The target here is a pyrin domain-containing protein from the wall lizard Podarcis muralis, and the binder is a nanobody, a single antibody domain that reaches its target through three loops called CDR1, CDR2 and CDR3. Pyrin domains are small helical modules best known for assembling signalling complexes in innate immunity. Every verdict on binding below comes from computed interface scores, and the structures are models too; nothing was measured at the bench.

Target sequence: MEKTIADCLMSTLENLWEDELKRFKLKLNEFPLREGYDNIPLGTLEKADAVDLSHHLLSFYLEDYAVQVTAEVLRAINCRNEAQRLLVLTGKE

Starting nanobody sequence: QVQLVESGGGLVQPGRSLRLSCAASGYPFSYLLMAWYRQAPGKQRELVASIKGGGSARYADSVKGRFTISRDNGKNTVYLQMNSLKPEDTAVYYCNVYGRDYWGQGTQVTVSS

The two are predicted to dock like this:
Amino acid sequence: MEKTIADCLMSTLENLWEDELKRFKLKLNEFPLREGYDNIPLGTLEKADAVDLSHHLLSFYLEDYAVQVTAEVLRAINCRNEAQRLLVLTGKE
Amino acid sequence: QVQLVESGGGLVQPGRSLRLSCAASGYPFSYLLMAWYRQAPGKQRELVASIKGGGSARYADSVKGRFTISRDNGKNTVYLQMNSLKPEDTAVYYCNVYGRDYWGQGTQVTVSS
């Protein structure tokens, strides 16, 4: 198995247009989370490229929840194809 | 490994057309956001057009209405149709996955009288 959850998150985020990535960051900062999790600070997100974001998502939310949060935020910004692709790649559809 | 090969460049007169091709070998890329970039001598590389797997496309203002990006996912190929070419379109044209920072040789387009 050659593709990690981090790799799947990174490749998904690398295929967003720059404005979509900006919207992703803003939506992620405000996104309602399960009890016990905090939103990633906007200052941290603003500086992050796709590689940084994949690591932040895993650090803040761990593997399974990171995938779920990422897919839900992608849907909320109308990147539904990218969300579905992530779920397929990670086996969480 | 994905290998991307650009072709279709050449020397043409202003007002003429060229069609560039970008072929992927080894792997399907039907879900990837693909893009054409160009770099003129002494200038930075710039994004020209991009296309999602579903066909949604975007263009730089300088080429809107003249260039059309398209893809054939069955052939793992992306195209750039360049109409009404101008001398300022002269550049090496590169195909890539959007945002990736690895570049092949590109294909030269020269628009000159």
């Amino acid at each position: 198995m050659e593709k990690t959850i981090a790799d799947c998150l990174m490749s998904t985020l690398e295929n967003l247009w720059e404005d979509e990535l900006k919207r992703f960051k803003l939506k992620l900062n405000e996104f309602p989370l399960r009890e016990g999790y905090d939103n990633i600070p906007l200052g941290t997100l603003e500086k992050a490229d796709a590689v940084d974001l994949s690591h932040h998502l895993l650090s803040f939310y761990l593997e399974d929840y990171a995938v779920q949060v990422t897919a839900e935020v992608l849907r909320a910004i109308n990147c539904r194809n990218e969300a579905q692709r992530l779920l397929v790649l990670t086996g969480k559809e | 490994q994905v290998q991307l090969v650009e072709s279709g460049g050449g020397l043409v007169q202003p007002g003429r057309s060229l069609r560039l091709s970008c072929a992927a070998s080894g792997y399907p890329f039907s879900y990837l956001l693909m893009a054409w970039y160009r770099q003129a001598p002494g200038k930075q590389r710039e994004l020209v057009a991009s296309i999602k797997g579903g066909g949604s496309a975007r263009y730089a203002d300088s080429v809107k209405g003249r260039f059309t990006i398209s893809r054939d996912n069955g052939k793992n190929t992306v195209y750039l149709q360049m109409n009404s070419l101008k001398p300022e379109d002269t550049a090496v044209y590169y195909c890539n996955v959007y945002g990736r920072d690895y570049w092949g040789q590109g294909t030269q387009v020269t628009v000159s009288s």

Residues are counted straight along each chain as shown, not by an antibody numbering scheme.

In the starting model, all three loops touched the target. From CDR1, Tyr31 lay against the target's Arg85, while Leu33 packed on Asn15 and Trp17 and made a backbone hydrogen bond to Asn15. From CDR2, Ser50 hydrogen-bonded to Trp17, Lys52 formed salt bridges with Glu20 and Glu82, and Arg58 formed one with Asp19. Both Lys52 and Arg58 also packed on Trp17, as did Tyr98 from CDR3, which touched Leu16 as well.

The first mutant joined a CDR1 edit to a CDR2 edit, L33Y+R58K. The double mutant was predicted to bind less strongly than the starting design, by a plain margin. Before the edits, Leu33 sat on Asn15 and Trp17, and Arg58 paired with Asp19. The model gave no trustworthy placement for either new side chain. Lysine keeps arginine's positive charge and tyrosine is bulkier than leucine, but the two edits were never separated here, so neither can be blamed. The starting design stayed in place.

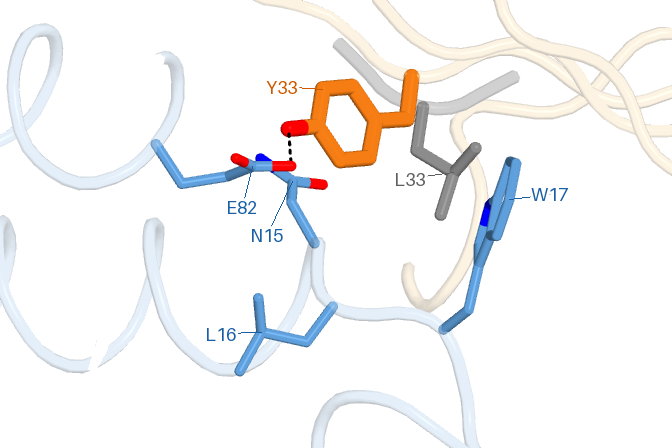
Close-up of L33Y, with the old side chain in gray, the new one in orange and target residues Asn15, Leu16, Trp17 and Glu82 in blue. Here and below, any dashes link polar atoms that lie close in one sampled model; the text goes by what most predictions agree on, which may be fewer bonds.

Next came S56V, a single edit in CDR2. Swap it in, and the binder was predicted to end up plainly stronger. Ser56 had made only slight contact with the target's Trp17; Val56 packed against it properly. Valine is larger and greasier than serine, which probably suits a neighbour as broad and aromatic as tryptophan. Lys52 also picked up packing on Asn15 and Glu82. S56V was carried forward.

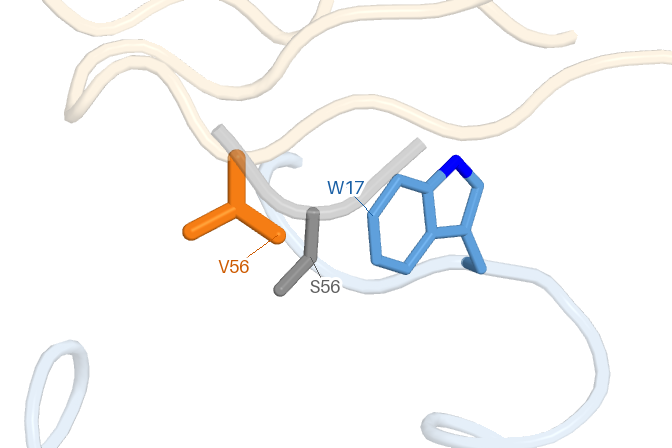
Close-up of S56V beside the target's Trp17.

The next mutant, L33I+G53A, made two small changes, one in CDR1 and one in CDR2. With both on board, the binder's affinity was expected to hold about steady. Ile33 kept Leu33's packing on Asn15, Leu16 and Trp17, and Ala53 kept Gly53's backbone hydrogen bond to Asn15. Isoleucine and leucine are the same size and equally greasy, and alanine adds very little to glycine, so a near tie seems reasonable. The pair was not carried forward.

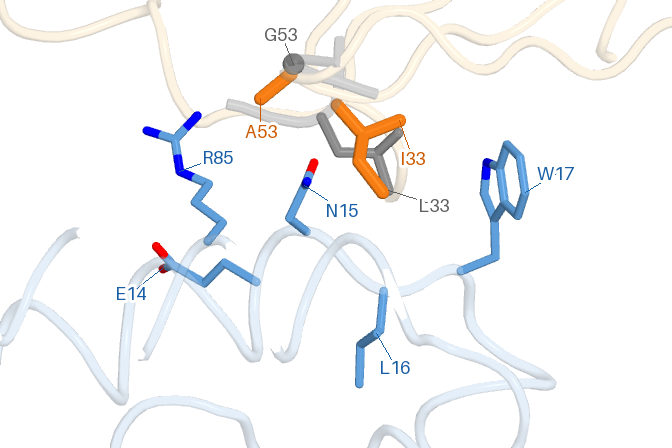
Close-up of L33I+G53A near target residues Glu14, Asn15, Leu16, Trp17 and Arg85.

Y31S+L33W changed two CDR1 residues at once. In silico, this mutant's predicted affinity fell far below that of the best design so far. Tyr31 had packed on the target's Arg85 and Leu89, and Leu33 on Asn15, Leu16 and Trp17; neither replacement could be placed with confidence. Serine is too small to replace tyrosine's packing surface, and tryptophan is much bulkier than leucine. Either could have done the harm, and the pair can't say which. Both edits were dropped.

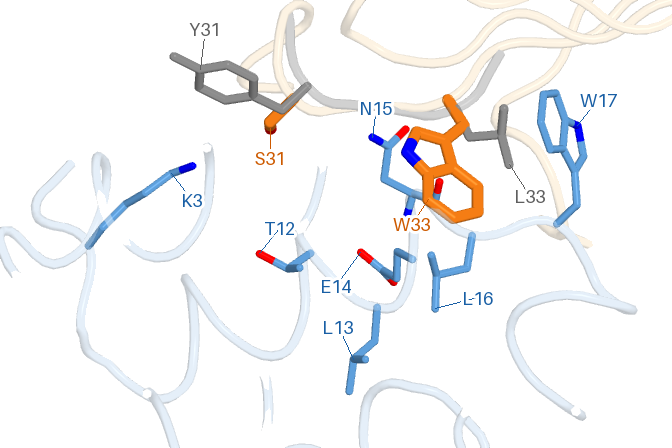
Close-up of Y31S+L33W, laid onto the earlier design's pose, with target residues Lys3, Thr12, Leu13, Glu14, Asn15, Leu16 and Trp17.

R58M tested the CDR2 arginine by itself. This mutant was predicted to bind less strongly, again by a plain margin. Arg58 had done two jobs, packing on the target's Trp17 and forming a salt bridge with Asp19. Methionine is long and greasy enough to pack, but it has no charge to offer Asp19, and that loss is the likeliest reason for the drop. The model did not place Met58 reliably, so any packing it kept is unknown. Arg58 stayed.

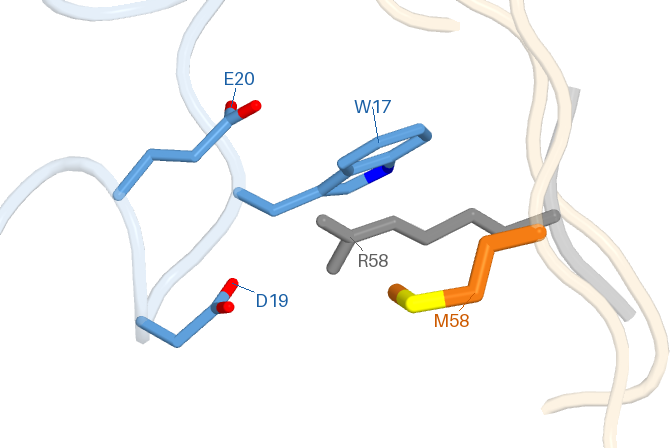
Close-up of R58M near target residues Trp17, Asp19 and Glu20.

K52N+Y98W then paired a CDR2 edit with a CDR3 edit. Swap in both, and the binder was predicted to end up far weaker. Lys52 had packed on the target's Asn15, Trp17 and Glu82 and bridged to Glu20 and Glu82. Tyr98 had packed on Trp17, with its side chain hydrogen-bonded to the backbone of Glu18. Asparagine is shorter than lysine and uncharged, so it could not have kept those salt bridges. What Trp98 contributed is unclear, since neither new residue had a dependable position. Neither edit was kept.

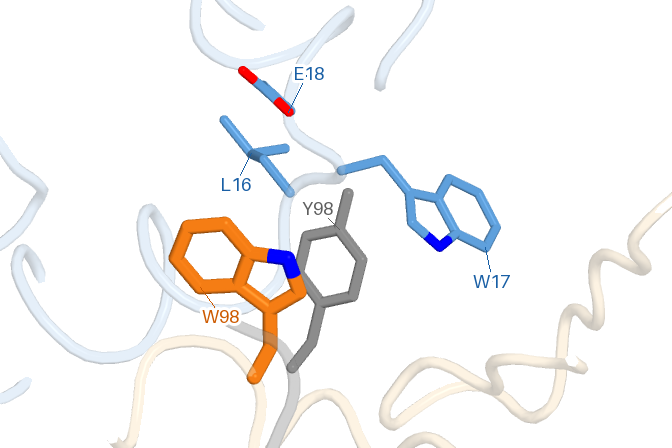
Close-up of Y98W, laid onto the earlier design's pose, near target residues Leu16, Trp17 and Glu18.

With Y31W+G53A, position 31 received a larger aromatic ring and position 53 its alanine again. Should the binder carry both, its affinity was expected to rise, by a plain margin. Tyr31 had packed on the target's Arg85 and Leu89. Trp31 kept Leu89, exchanged Arg85 for Lys3 and Ser11, and gained a backbone hydrogen bond to Asn15. Ala53 held the same backbone bond that Gly53 had made. The changed contacts belong to Trp31, whose larger surface may explain the gain, though the two edits arrived together. Both were carried forward.

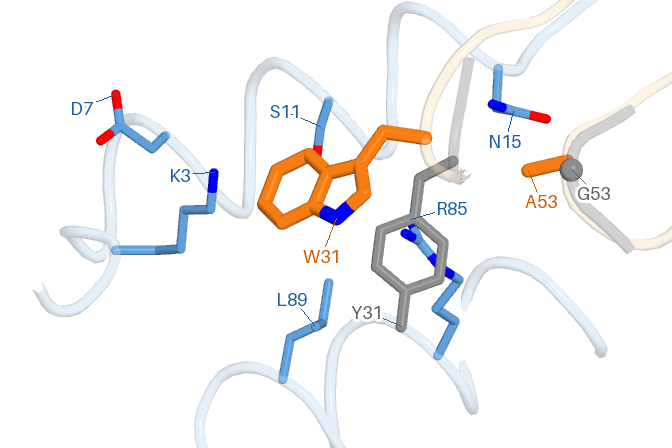
Close-up of Y31W+G53A near target residues Lys3, Asp7, Ser11, Asn15, Arg85 and Leu89.

S50R put a long, charged side chain where a small CDR2 serine had been. In silico, the mutant's predicted affinity declined plainly relative to the best design so far. Ser50 had hydrogen-bonded to the target's Trp17. Arg50 packed on that tryptophan instead and formed a salt bridge with Glu18, and the binder's Arg100 gained one with Glu14. But Leu33 lost its packing on Leu16, and Val56 and Tyr98 both came off Trp17. The bulk of arginine may have cost more around Trp17 than the new charge pairs returned. Ser50 stayed.

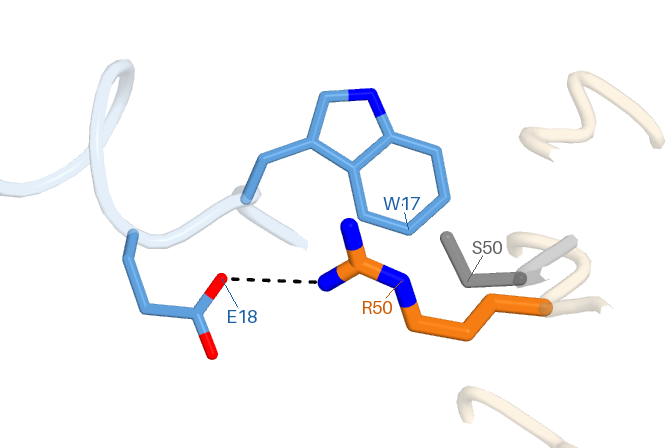
Close-up of S50R near target residues Trp17 and Glu18.

S50F+R58L edited two CDR2 residues that both touch Trp17. This mutant was predicted to bind far less strongly. The originals gave a hydrogen bond from Ser50 to the target's Trp17, plus Arg58's packing there and its salt bridge with Asp19. Leucine has no charge, so that bridge could not survive, and phenylalanine's side chain cannot hydrogen-bond as serine's can. Neither residue was confidently placed, and their shares of the loss can't be separated. Both edits were dropped.

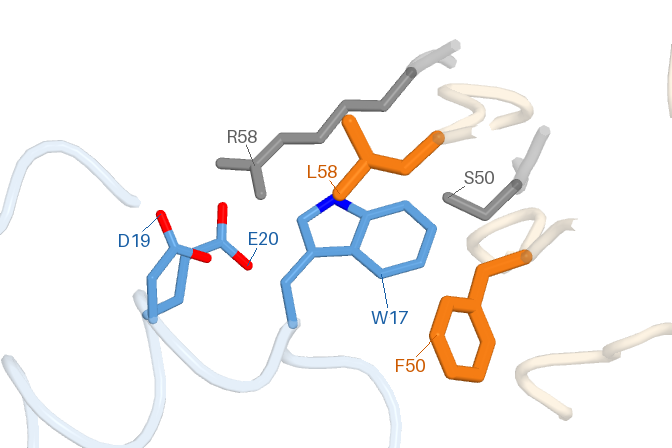
Close-up of S50F+R58L near target residues Trp17, Asp19 and Glu20.

L33M was a lone edit in CDR1. Swap it in, and the binder was predicted to end up stronger, by a plain margin. Met33 packed on the same three target residues as Leu33 had: Asn15, Leu16 and Trp17. Methionine is also greasy, with a longer and more flexible side chain, which may have suited this spot. The one listed gain was elsewhere, a salt bridge between the binder's Arg100 and the target's Glu14. L33M was carried forward.

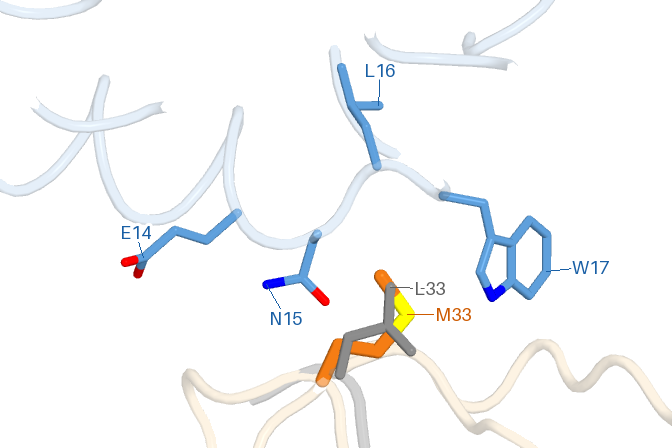
Close-up of L33M near target residues Glu14, Asn15, Leu16 and Trp17.

W31Y put tyrosine back at position 31, with everything else unchanged. Should the binder carry it, its affinity was expected to fall, by a plain margin. Trp31 had packed on the target's Lys3, Asp7, Cys8, Ser11 and Leu89 and made a backbone hydrogen bond to Asn15. Tyr31 kept only Leu89, and Lys52 lost its hydrogen bond to the backbone of Asn15. Tyrosine's smaller aromatic surface is the probable reason. Trp31 stayed, and this edit tested it on its own.

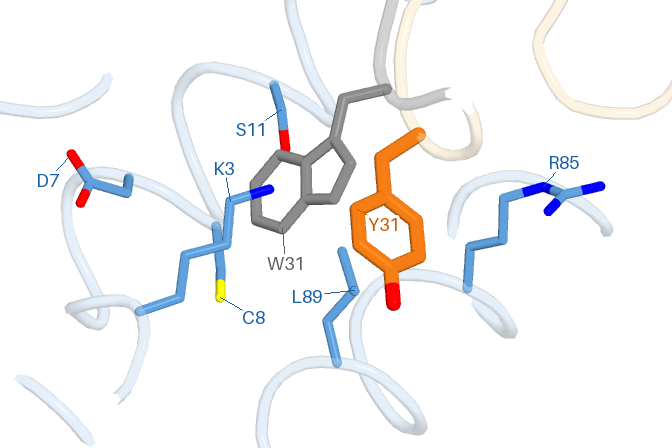
Close-up of W31Y near target residues Lys3, Asp7, Cys8, Ser11, Arg85 and Leu89.

A53F placed a large ring on the small CDR2 residue. In silico, the mutant's predicted affinity dropped far below that of the best design so far. Phe53 kept the backbone hydrogen bond to the target's Asn15 and added packing on Asn15, Glu82 and Arg85. Meanwhile, Trp31 lost its contact with Cys8 and its own backbone bond to Asn15, moving onto Arg85. The extra bulk probably disturbed Trp31, a cost its added contacts did not repay. Ala53 stayed.

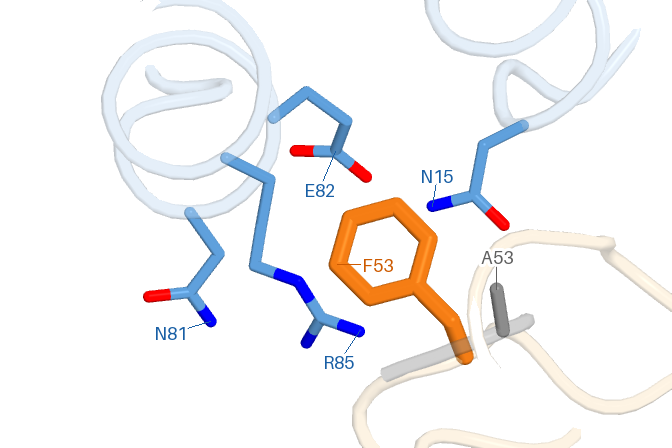
Close-up of A53F near target residues Asn15, Asn81, Glu82 and Arg85.

Y98R swapped the CDR3 tyrosine for a charged residue. This mutant was predicted to bind far less strongly. Tyr98 had packed on the target's Trp17, and its side chain had hydrogen-bonded to the backbone of Glu18. Arg98 made no lasting contact with the target at all. Trp31 also lost Cys8, Ser11 and its backbone bond to Asn15, picking up Arg85 instead. Losing the aromatic ring beside Trp17 likely mattered. Tyr98 stayed.

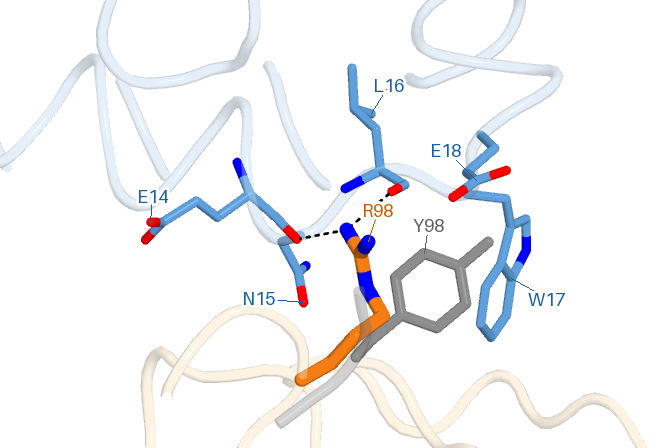
Close-up of Y98R near target residues Glu14, Asn15, Leu16, Trp17 and Glu18.

R58K+Y98W brought together two edits that had each appeared before in other pairs. Swap in both, and the binder was predicted to end up far weaker. Arg58's packing on the target's Trp17 and salt bridge with Asp19 were at stake, along with Tyr98's packing on Trp17 and its bond to the backbone of Glu18. Neither replacement was confidently placed. Both are conservative on paper, one keeping the charge and the other the aromatic ring, so the contacts don't explain the size of the fall. Neither was kept.

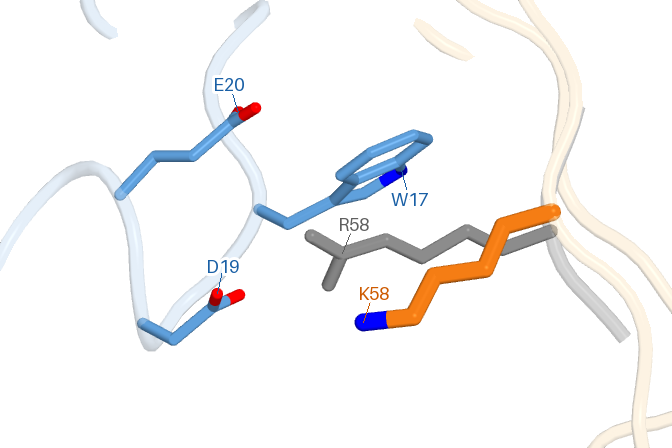
Close-up of R58K near target residues Trp17, Asp19 and Glu20.

A53W tried the largest side chain at position 53. Should the binder carry it, its affinity was expected to fall, by a plain margin. Trp53 kept the backbone hydrogen bond to the target's Asn15, added another hydrogen bond to that residue, and packed on Asn15, Asn81 and Arg85. Yet Trp31 again lost Cys8 and its backbone bond to Asn15. As with phenylalanine, crowding is the likely problem. Ala53 stayed.

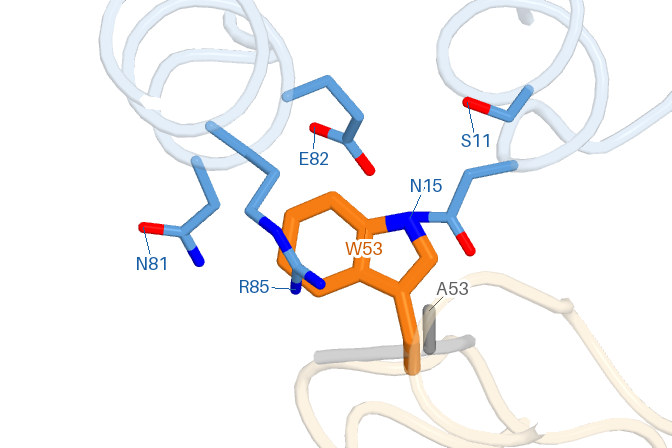
Close-up of A53W near target residues Ser11, Asn15, Asn81, Glu82 and Arg85.

V56T+R100K made one change in CDR2 and one in CDR3. In silico, the mutant's predicted affinity improved plainly over the best design so far. Thr56 still packed on the target's Trp17, as Val56 had, and Lys100 kept Arg100's salt bridge with Glu14. With the listed contacts unchanged, nothing in them explains the gain, and it can't be assigned to either edit. Both were carried forward.

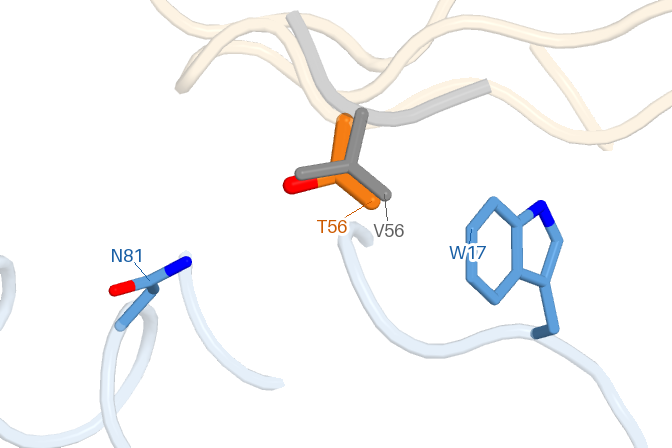
Close-up of V56T near target residues Trp17 and Asn81.

That last mutant finished as the best design overall. It carries Y31W, L33M, G53A, S56T and R100K relative to the start, and its predicted binding is far stronger.

Final nanobody sequence: QVQLVESGGGLVQPGRSLRLSCAASGYPFSWLMMAWYRQAPGKQRELVASIKAGGTARYADSVKGRFTISRDNGKNTVYLQMNSLKPEDTAVYYCNVYGKDYWGQGTQVTVSS

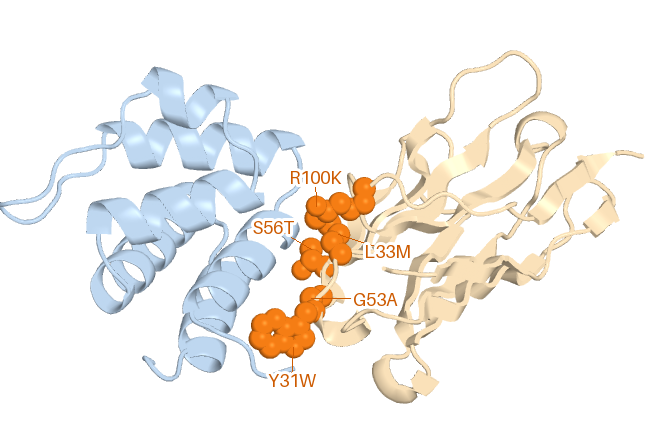
The whole final complex, with the target in pale blue, the binder in pale orange and the side chains that differ from the start as orange spheres.

What does this target want from a binder? The predictions favor a nanobody that surrounds Trp17 and answers the acidic residues near it. Position 31 favors tryptophan, which did better than tyrosine when tested alone. Position 33 favors a flexible, greasy side chain: methionine beat leucine, isoleucine roughly tied in a pair, and the tyrosine and tryptophan mutants fell, though always with a second edit.

Position 50 favors small, polar serine; arginine alone was worse, and phenylalanine failed in a pair. Position 53 favors something small, since both large aromatics hurt, while alanine's own benefit over glycine was never isolated. Position 56 favors a modest side chain that can pack on Trp17: valine beat serine, and threonine arrived in a better pair.

For charge, Arg58 looks worth keeping opposite Asp19. Methionine alone was worse there, and lysine appeared only in losing pairs. Lys52 faces Glu20 and Glu82, and its only replacement, asparagine, came in a pair that fell badly. At position 100, either arginine or lysine can reach Glu14. Tyr98 is best left alone: arginine was far worse, and tryptophan never appeared without a partner edit.

The main things to avoid are bulk at positions 50 and 53, and the loss of positive charge opposite the acidic residues. New contacts are also a poor guide by themselves, because several mutants gained some and were still predicted to be weaker binders.